# A minibinder on the surface of a YgiT-type zinc finger protein

The surface this binder covers, on a bacterial YgiT-type zinc finger domain-containing protein, runs from a largely hydrophobic N-terminal loop, across a strand with acidic and aromatic side chains, to the start of a helix bearing glutamates.

Target sequence: MTCFICKGNLEQSTTTYMTDYNGCYIIIKNVPCTKCTQCGEEYLNGVTLEKIEKILGKFKSILTEIAIVDFDKAA

The starting design, a helical minibinder of 84 residues: NRRARALAALEHLDILLTYILKMKFRDPRKYRIAMRNFREIGRKNFGGALEKLFEKIERMKEGEEKEVYRYYKRVARRLLDAAN

Folding the sequences together gives this model.
């Protein structure tokens, strides 16, 4: 499998997923991704995205301005 | 074996589909490139079995991404079972 955009080599890596949710910044560290070594494009699979959604759902009832969580520890 | 090849192709299509669903309304150029690859891989491995999925992606409106992904998962499950 090669990069979908530039056909460069892909490697397993991690990334930081950041989003704005109800006026709070949610930062999820150590999210598994596939990263292109040539262009830097990052790809997440469906299982990873589903877990991100579950993690974000935990913050619907929490009152904080910023939350920083680890992907493996938060679900 | 046939199941292992089907699983590998479906894992490839899964990660490519999540990218396509992200890019369709953000970056039409990246969407078109990724969609070309998606059709090629899908047709090479499964013939015509994914043609309705390609139509659903093309007709997808903003906010329908989860619905399209769920449809893919149902089709992928059937294709994997058929490769047994």
């Amino acid at each position: 499998m090669t990069c979908f955009i530039c056909k460069g080599n892909l490697e397993q890596s991690t990334t930081t997923y950041m989003t704005d949710y109800n006026g709070c910044y949610i930062i999820i560290k150590n999210v598994p991704c596939t990263k292109c070594t040539q262009c830097g494009e990052e790809y997440l699979n469906g299982v990873t995205l589903e877990k991100i959604e579950k993690i974000l759902g935990k913050f619907k009832s929490i009152l904080t301005e910023i939350a920083i969580v680890d992907f493996d520890k938060a679900a | 074996n046939r199941r292992a090849r089907a699983l590998a192709a479906l894992e490839h299509l899964d990660i490519l589909l999540t990218y396509i669903l992200k890019m369709k309304f953000r970056d039409p150029r990246k969407y078109r490139i990724a969609m070309r690859n998606f059709r090629e891989i899908g047709r090479k491995n499964f013939g015509g079995a994914l043609e309705k999925l390609f139509e659903k992606i093309e007709r997808m409106k903003e906010g329908e991404e989860k619905e399209v992904y769920r449809y893919y998962k149902r089709v992928a499950r059937r294709l994997l079972d058929a490769a047994n």

Binder helix 1 lies across the site, from target Met1 and Phe4 to Tyr43, Leu44, Asn45 and Gly46. Helix 2 meets the target loop at Phe4 and Ile5, and helix 4 reaches the target helix. Every structure and outcome here is a computed view of the interface, not a laboratory measurement.

## 1. Lysine 30 and asparagine 37 to arginine

Binder Lys30 rests on target Ile5 and forms a salt bridge with Glu41, while binder Asn37 hydrogen-bonds to the backbone of target Phe4. With arginine at both positions, predicted binding is essentially unchanged, and the starting design stays. Arg30 reproduces the lysine's contacts and Arg37 bonds to target Thr2 instead, apparently an even trade.

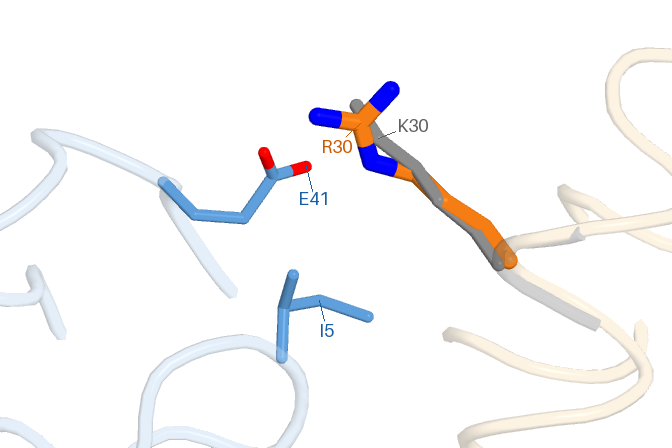
Lysine 30 (gray) to arginine (orange), with target Ile5 and Glu41 in blue. These views use one predicted model apiece and draw its polar contacts as dashes; the text goes by what most predictions agree on, which may be fewer bonds.

## 2. Tyrosine 19 to arginine, methionine 23 to phenylalanine

Binder Tyr19 sits among target Phe4, Ile5, Glu41 and Tyr43, hydrogen-bonding to the glutamate, which binder Met23 only grazes. Computed binding goes down sharply, and the mutant cannot be placed reliably. Losing the ring at 19 is a likely cause, though the two mutations are not separated.

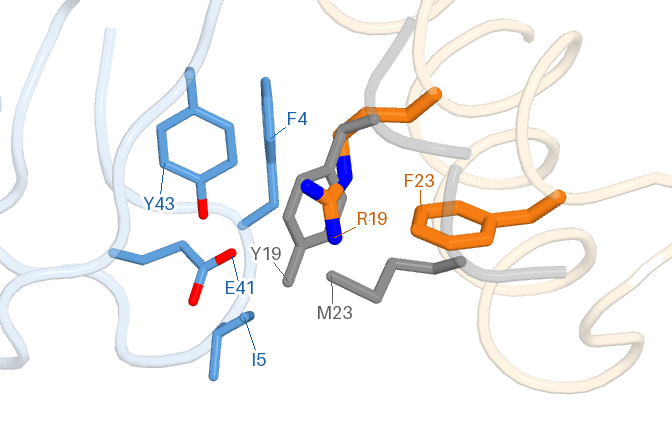
Tyrosine 19 to arginine and methionine 23 to phenylalanine, with target Phe4, Ile5, Glu41 and Tyr43.

## 3. Histidine 12 to tyrosine

Binder His12 lies against target Met1 and Phe4. Tyrosine here brings a large predicted loss. There is no trustworthy pose to inspect, but the larger ring may fit poorly against the loop.

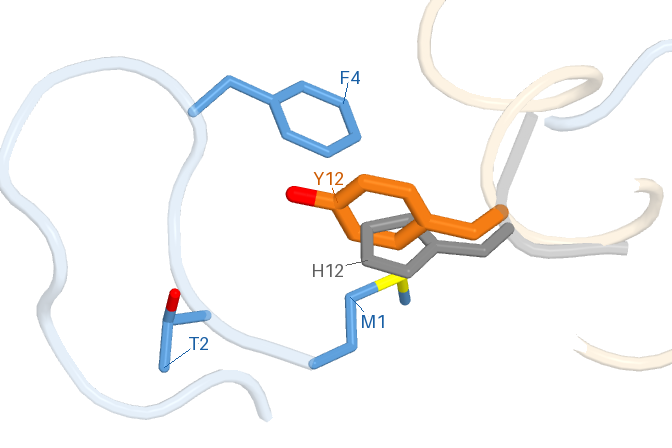
Histidine 12 to tyrosine, beside target Met1, Thr2 and Phe4.

## 4. Histidine 12 to tyrosine, isoleucine 15 to lysine

The same tyrosine now comes with a lysine replacing binder Ile15, which touches target Met1, Phe4, Tyr43, Leu44 and Asn45. This mutant underperforms the starting design in silico, though by less than the tyrosine alone. Its placement is uncertain, so contacts cannot explain the milder loss.

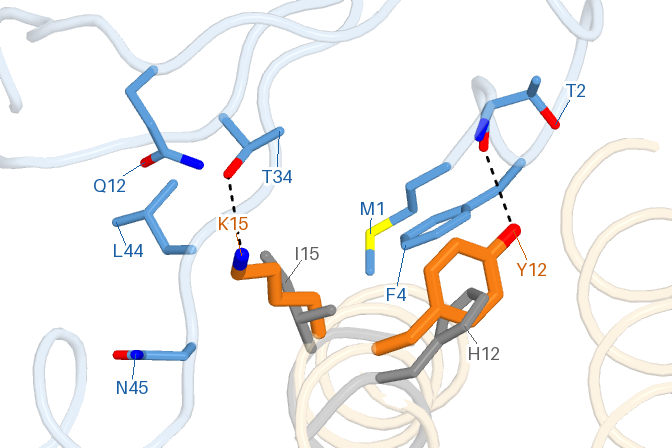
Isoleucine 15 to lysine and histidine 12 to tyrosine, near target Met1, Phe4, Leu44 and Asn45.

## 5. Aspartate 14 to serine

Binder Asp14 hydrogen-bonds to the backbone of target Gly46. Serine is predicted to diminish binding greatly, leaving no well-defined complex. Backbone amides at the start of a helix often welcome a carboxylate, and a short, neutral serine is probably a poor substitute.

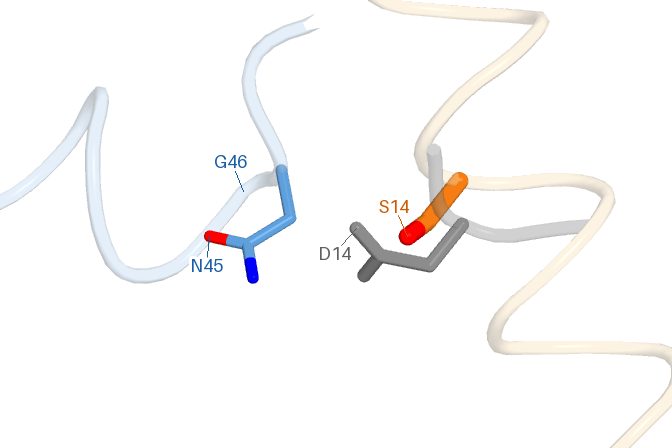
Aspartate 14 to serine, with target Asn45 and Gly46.

## 6. Isoleucine 15 to phenylalanine, threonine 18 to valine

Binder Ile15 occupies the middle of the site, and one turn along, Thr18 hydrogen-bonds to the backbone of target Leu44 and touches Asn45 and Leu49. Predicted binding is improved, and both mutations are carried forward in the best design so far. Phe15 keeps the isoleucine's partners, while Val18 gives up the hydrogen bond and lies against target Leu44 and Asn45. Fuller nonpolar packing may be the reason, but neither mutation can be credited alone.

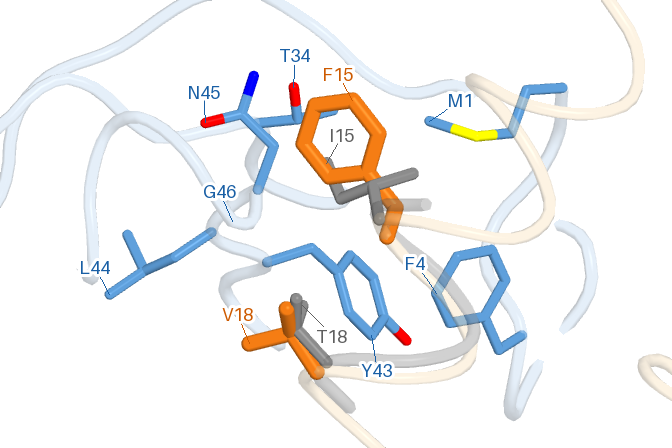
Isoleucine 15 to phenylalanine and threonine 18 to valine, with target Met1, Phe4, Tyr43, Leu44 and Asn45.

## 7. Leucine 16 to tyrosine, tyrosine 19 to isoleucine

Binder Leu16 and Tyr19 both touch target Phe4, and the tyrosine also reaches Ile5, Glu41 and Tyr43. Computed binding falls far below that of the best design so far. Both new residues contact only Phe4. Binder Phe15 trades target Leu44 and Asn45 for Leu10, and binder His12 leaves Phe4, suggesting that the helix has slipped.

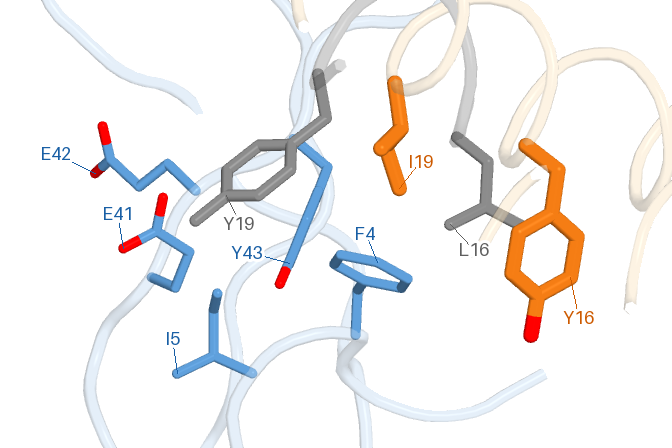
Tyrosine 19 to isoleucine and leucine 16 to tyrosine, with target Phe4, Ile5, Glu41 and Tyr43.

## 8. Aspartate 14 to lysine, phenylalanine 15 to valine

These mutations reverse the binder's charge beside target Gly46 and shorten the side chain spanning target Met1 and Tyr43. The predicted loss is large, and no dependable pose emerges. Lysine cannot accept a backbone hydrogen bond and valine covers less surface; either could be responsible.

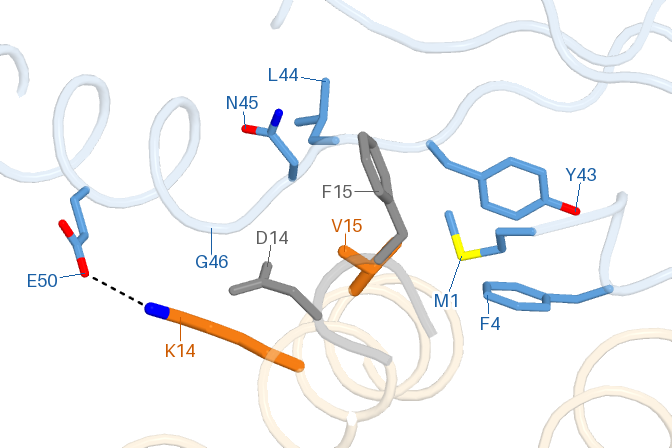
Phenylalanine 15 to valine and aspartate 14 to lysine, near target Met1, Tyr43, Asn45 and Gly46.

## 9. Phenylalanine 15 to alanine, tyrosine 19 to glutamate

Both binder rings contact target Phe4 and Tyr43. Replacing them reduces predicted binding severely and leaves the binder's position unresolved. The mutant probably loses much of its hydrophobic contact, and its new glutamate may repel target Glu41.

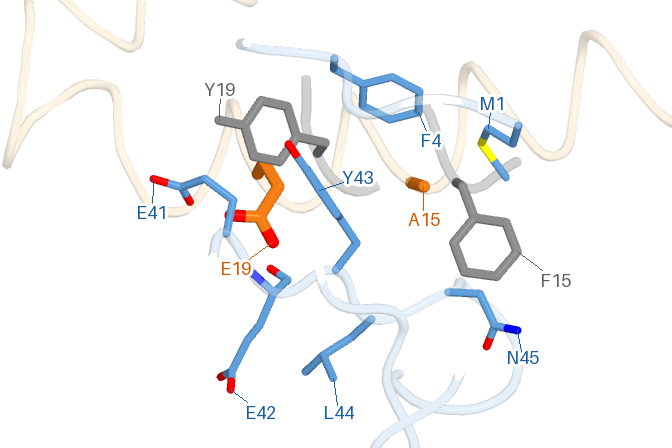
Tyrosine 19 to glutamate and phenylalanine 15 to alanine, with target Met1, Phe4, Glu41 and Tyr43.

## 10. Valine 18 to proline

Binder Val18 leans on target Leu44 and Asn45. With proline, computed binding goes down steeply. Pro18 touches target Leu49 instead, and new contacts elsewhere, including a hydrogen bond from binder Tyr69 to target Glu50, do not compensate. Proline lacks an amide hydrogen and probably distorts helix 1.

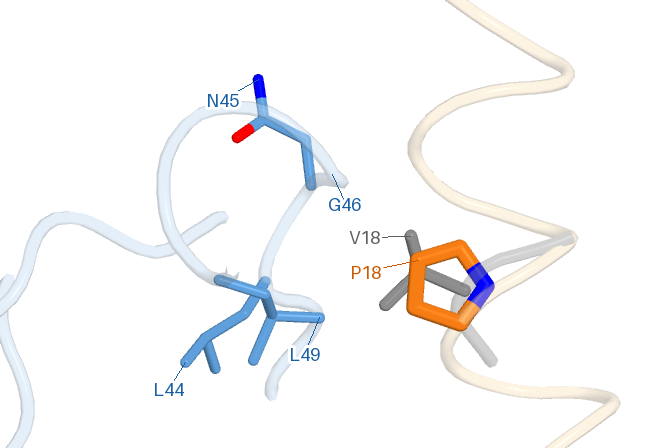
Valine 18 to proline, with target Leu44, Asn45, Gly46 and Leu49.

## 11. Isoleucine 33 to tyrosine, lysine 66 to glutamate

In binder helix 2, Ile33 contacts target Ile5; in helix 4, Lys66 forms a salt bridge with target Glu53. The mutant underperforms heavily in silico, with no convincing arrangement of the chains. Crowding at Ile5 and repulsion from Glu53 are both plausible.

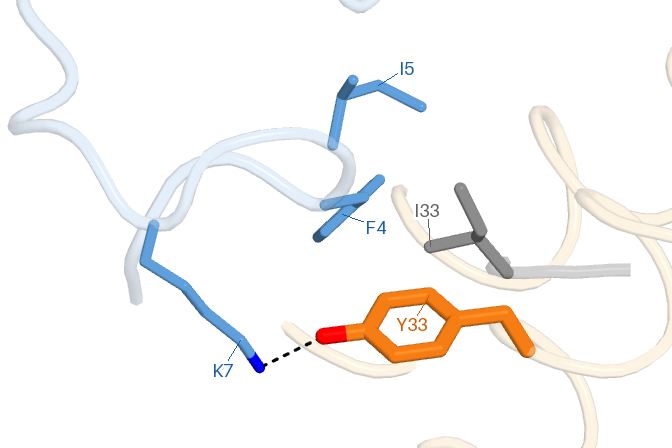
Isoleucine 33 to tyrosine, beside target Phe4, Ile5 and Lys7.

## 12. Aspartate 14 to tyrosine

An aromatic ring replaces the binder carboxylate that bonds to target Gly46. Predicted binding is greatly reduced, and the pose is again uncertain. Together with the serine result, this suggests that the site favors aspartate's particular charge and reach.

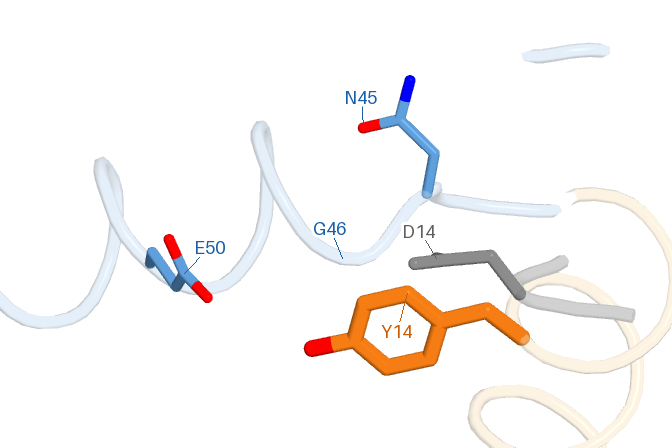
Aspartate 14 to tyrosine, with target Asn45, Gly46 and Glu50.

## 13. Phenylalanine 15 to serine, methionine 23 to lysine

Binder Phe15 bridges the target's N-terminal loop and its Tyr43 to Asn45 stretch, while binder Met23 skims target Glu41. The result is a large predicted loss. Ser15 retains only target Phe4, which binder Tyr19 no longer touches, and Lys23 stays as peripheral as the methionine. The missing ring is the likelier cause.

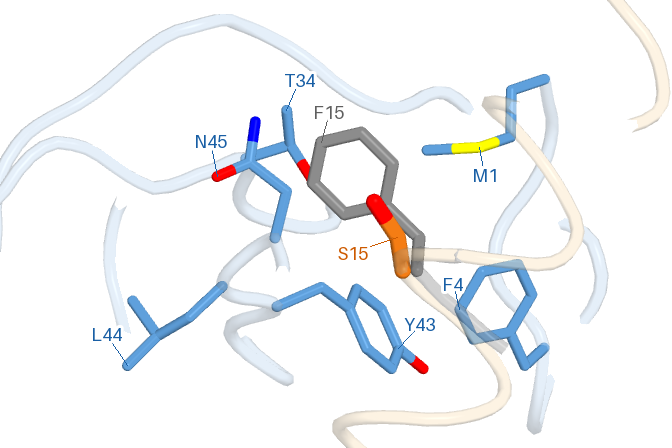
Phenylalanine 15 to serine, with target Met1, Phe4, Tyr43, Leu44 and Asn45.

## 14. Leucine 16 to glycine

Binder Leu16 rests against target Phe4, and glycine removes its side chain. The mutation is predicted to boost binding and joins the best design so far. Gly16 hardly reaches Phe4, and binder Phe15 and Tyr19 lose that ring too. However, binder His12 now touches target Thr2 and hydrogen-bonds to its backbone, and Phe15 gains target Thr34. Although glycine usually costs helix stability, the freed space may let the target loop settle more comfortably.

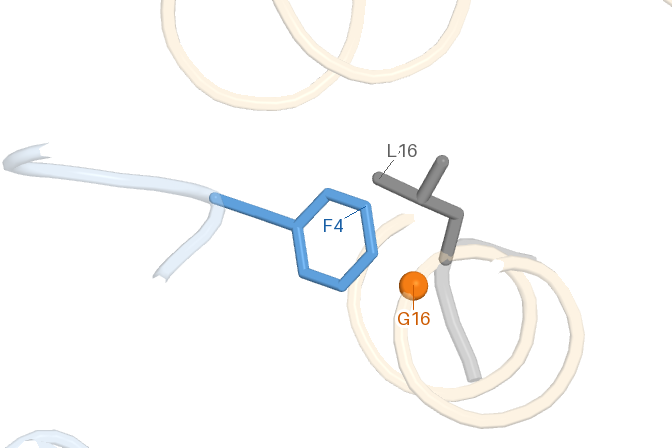
Leucine 16 to glycine, beside target Phe4.

## 15. Histidine 12 to glutamate

Binder His12 now contacts target Met1, Thr2 and Phe4. With glutamate, computed binding goes down. Glu12 keeps Met1 and Phe4 but loses Thr2, and binder Asn37 no longer nestles against Phe4. The lost backbone hydrogen bond probably contributes, since histidine can act as a donor and a carboxylate cannot.

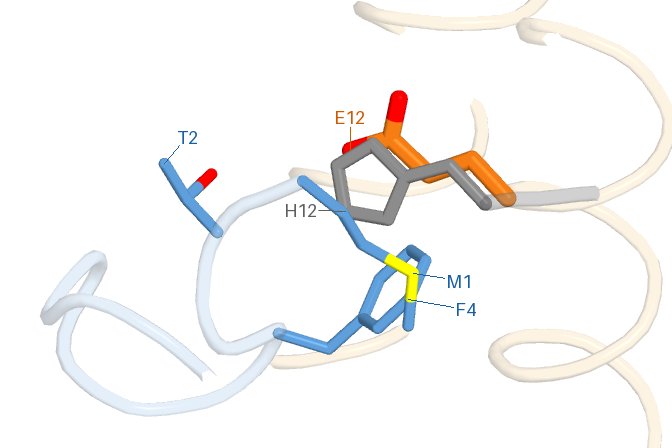
Histidine 12 to glutamate, with target Met1, Thr2 and Phe4.

## 16. Methionine 23 to lysine, phenylalanine 38 to leucine

Binder Met23 lies at the rim near target Glu41, and binder Phe38 contacts target Phe4. Predicted binding is about the same, so neither mutation is kept. Lys23 and Leu38 only brush those partners, suggesting that neither original side chain is essential.

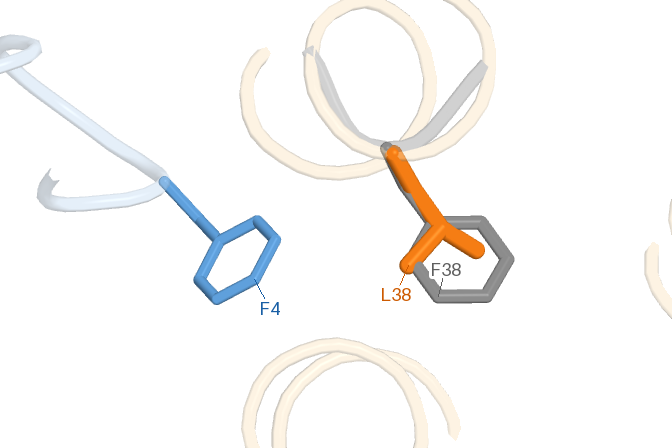
Phenylalanine 38 to leucine, beside target Phe4.

## 17. Histidine 12 to glutamate, tyrosine 69 to leucine

Glutamate again replaces the histidine beside target Thr2, and leucine replaces binder Tyr69, which covers target Gly46. Predicted binding is reduced. Glu12 again loses Thr2, Leu69 just grazes target Leu49, and binder Lys73 gains a salt bridge with target Glu50. The glutamate alone gives a similar outcome, so the leucine's effect is unclear.

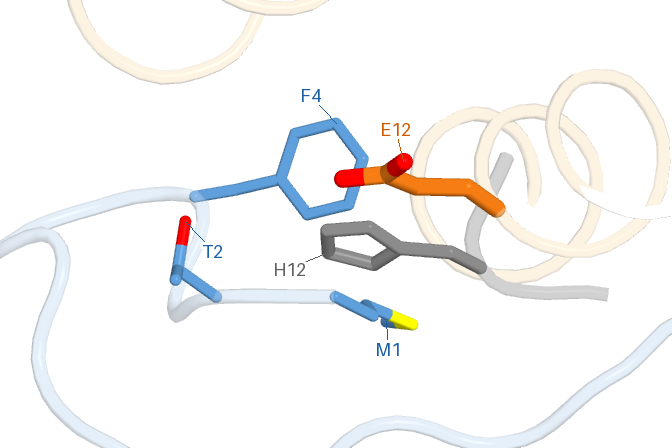
Histidine 12 to glutamate, near target Met1, Thr2 and Phe4.

## 18. Tyrosine 19 to phenylalanine, isoleucine 33 to methionine

Binder Tyr19 touches target Ile5 and Tyr43 and hydrogen-bonds to Glu41; binder Ile33 also touches Ile5. Computed binding holds roughly steady, and the mutations are not retained. Both new side chains preserve the packing while the hydrogen bond disappears, so the ring at 19 seems to matter more than its hydroxyl.

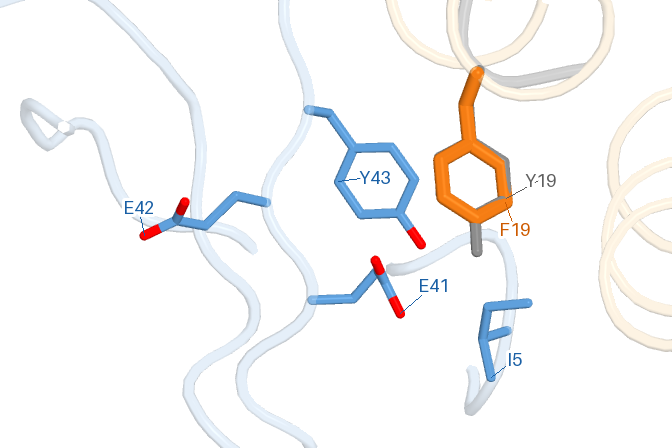
Tyrosine 19 to phenylalanine, with target Ile5, Glu41, Glu42 and Tyr43.

## What this target wants from a binder

The best design overall is mutant 14, carrying isoleucine 15 to phenylalanine, leucine 16 to glycine and threonine 18 to valine. It far outperforms the starting design in silico, with a confidently predicted interface.

Final sequence: NRRARALAALEHLDFGLVYILKMKFRDPRKYRIAMRNFREIGRKNFGGALEKLFEKIERMKEGEEKEVYRYYKRVARRLLDAAN

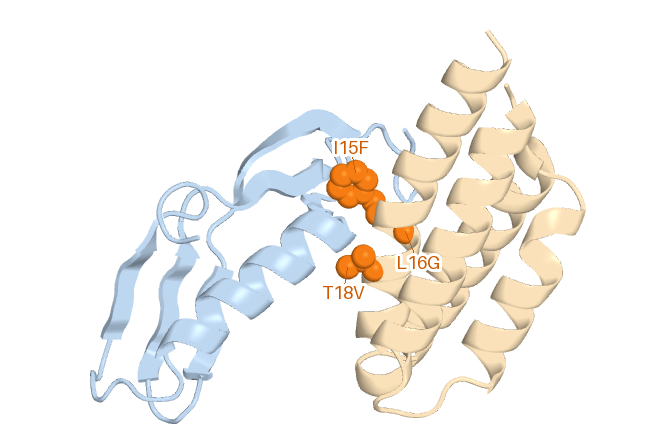
The final complex, with the target in pale blue, the binder in pale orange and side chains that differ from the start as orange spheres.

The predictions favor an interface carried by binder helix 1: histidine at 12 against the target's N-terminal loop, aspartate at 14 for the backbone of target Gly46, and aromatic rings at 15 and 19 against target Tyr43. They prefer glycine to leucine at 16, and valine suits 18 in company with Phe15.

Around that core, the modelled binder covers target Phe4 with Asn37, Phe38 and Ile41, and target Ile5 with Ile33. Binder Lys30, Glu40 and Lys66 pair with target Glu41, Lys7 and Glu53, respectively. Conservative changes at binder positions 30, 33 and 38 appear tolerated.

The predictions argue against replacing binder Asp14, against tyrosine or glutamate at 12, and against proline at 18. On the less direct evidence of paired mutations, they also disfavor small residues at 15, nonaromatic residues at 19, and tyrosine at 33 combined with glutamate at 66.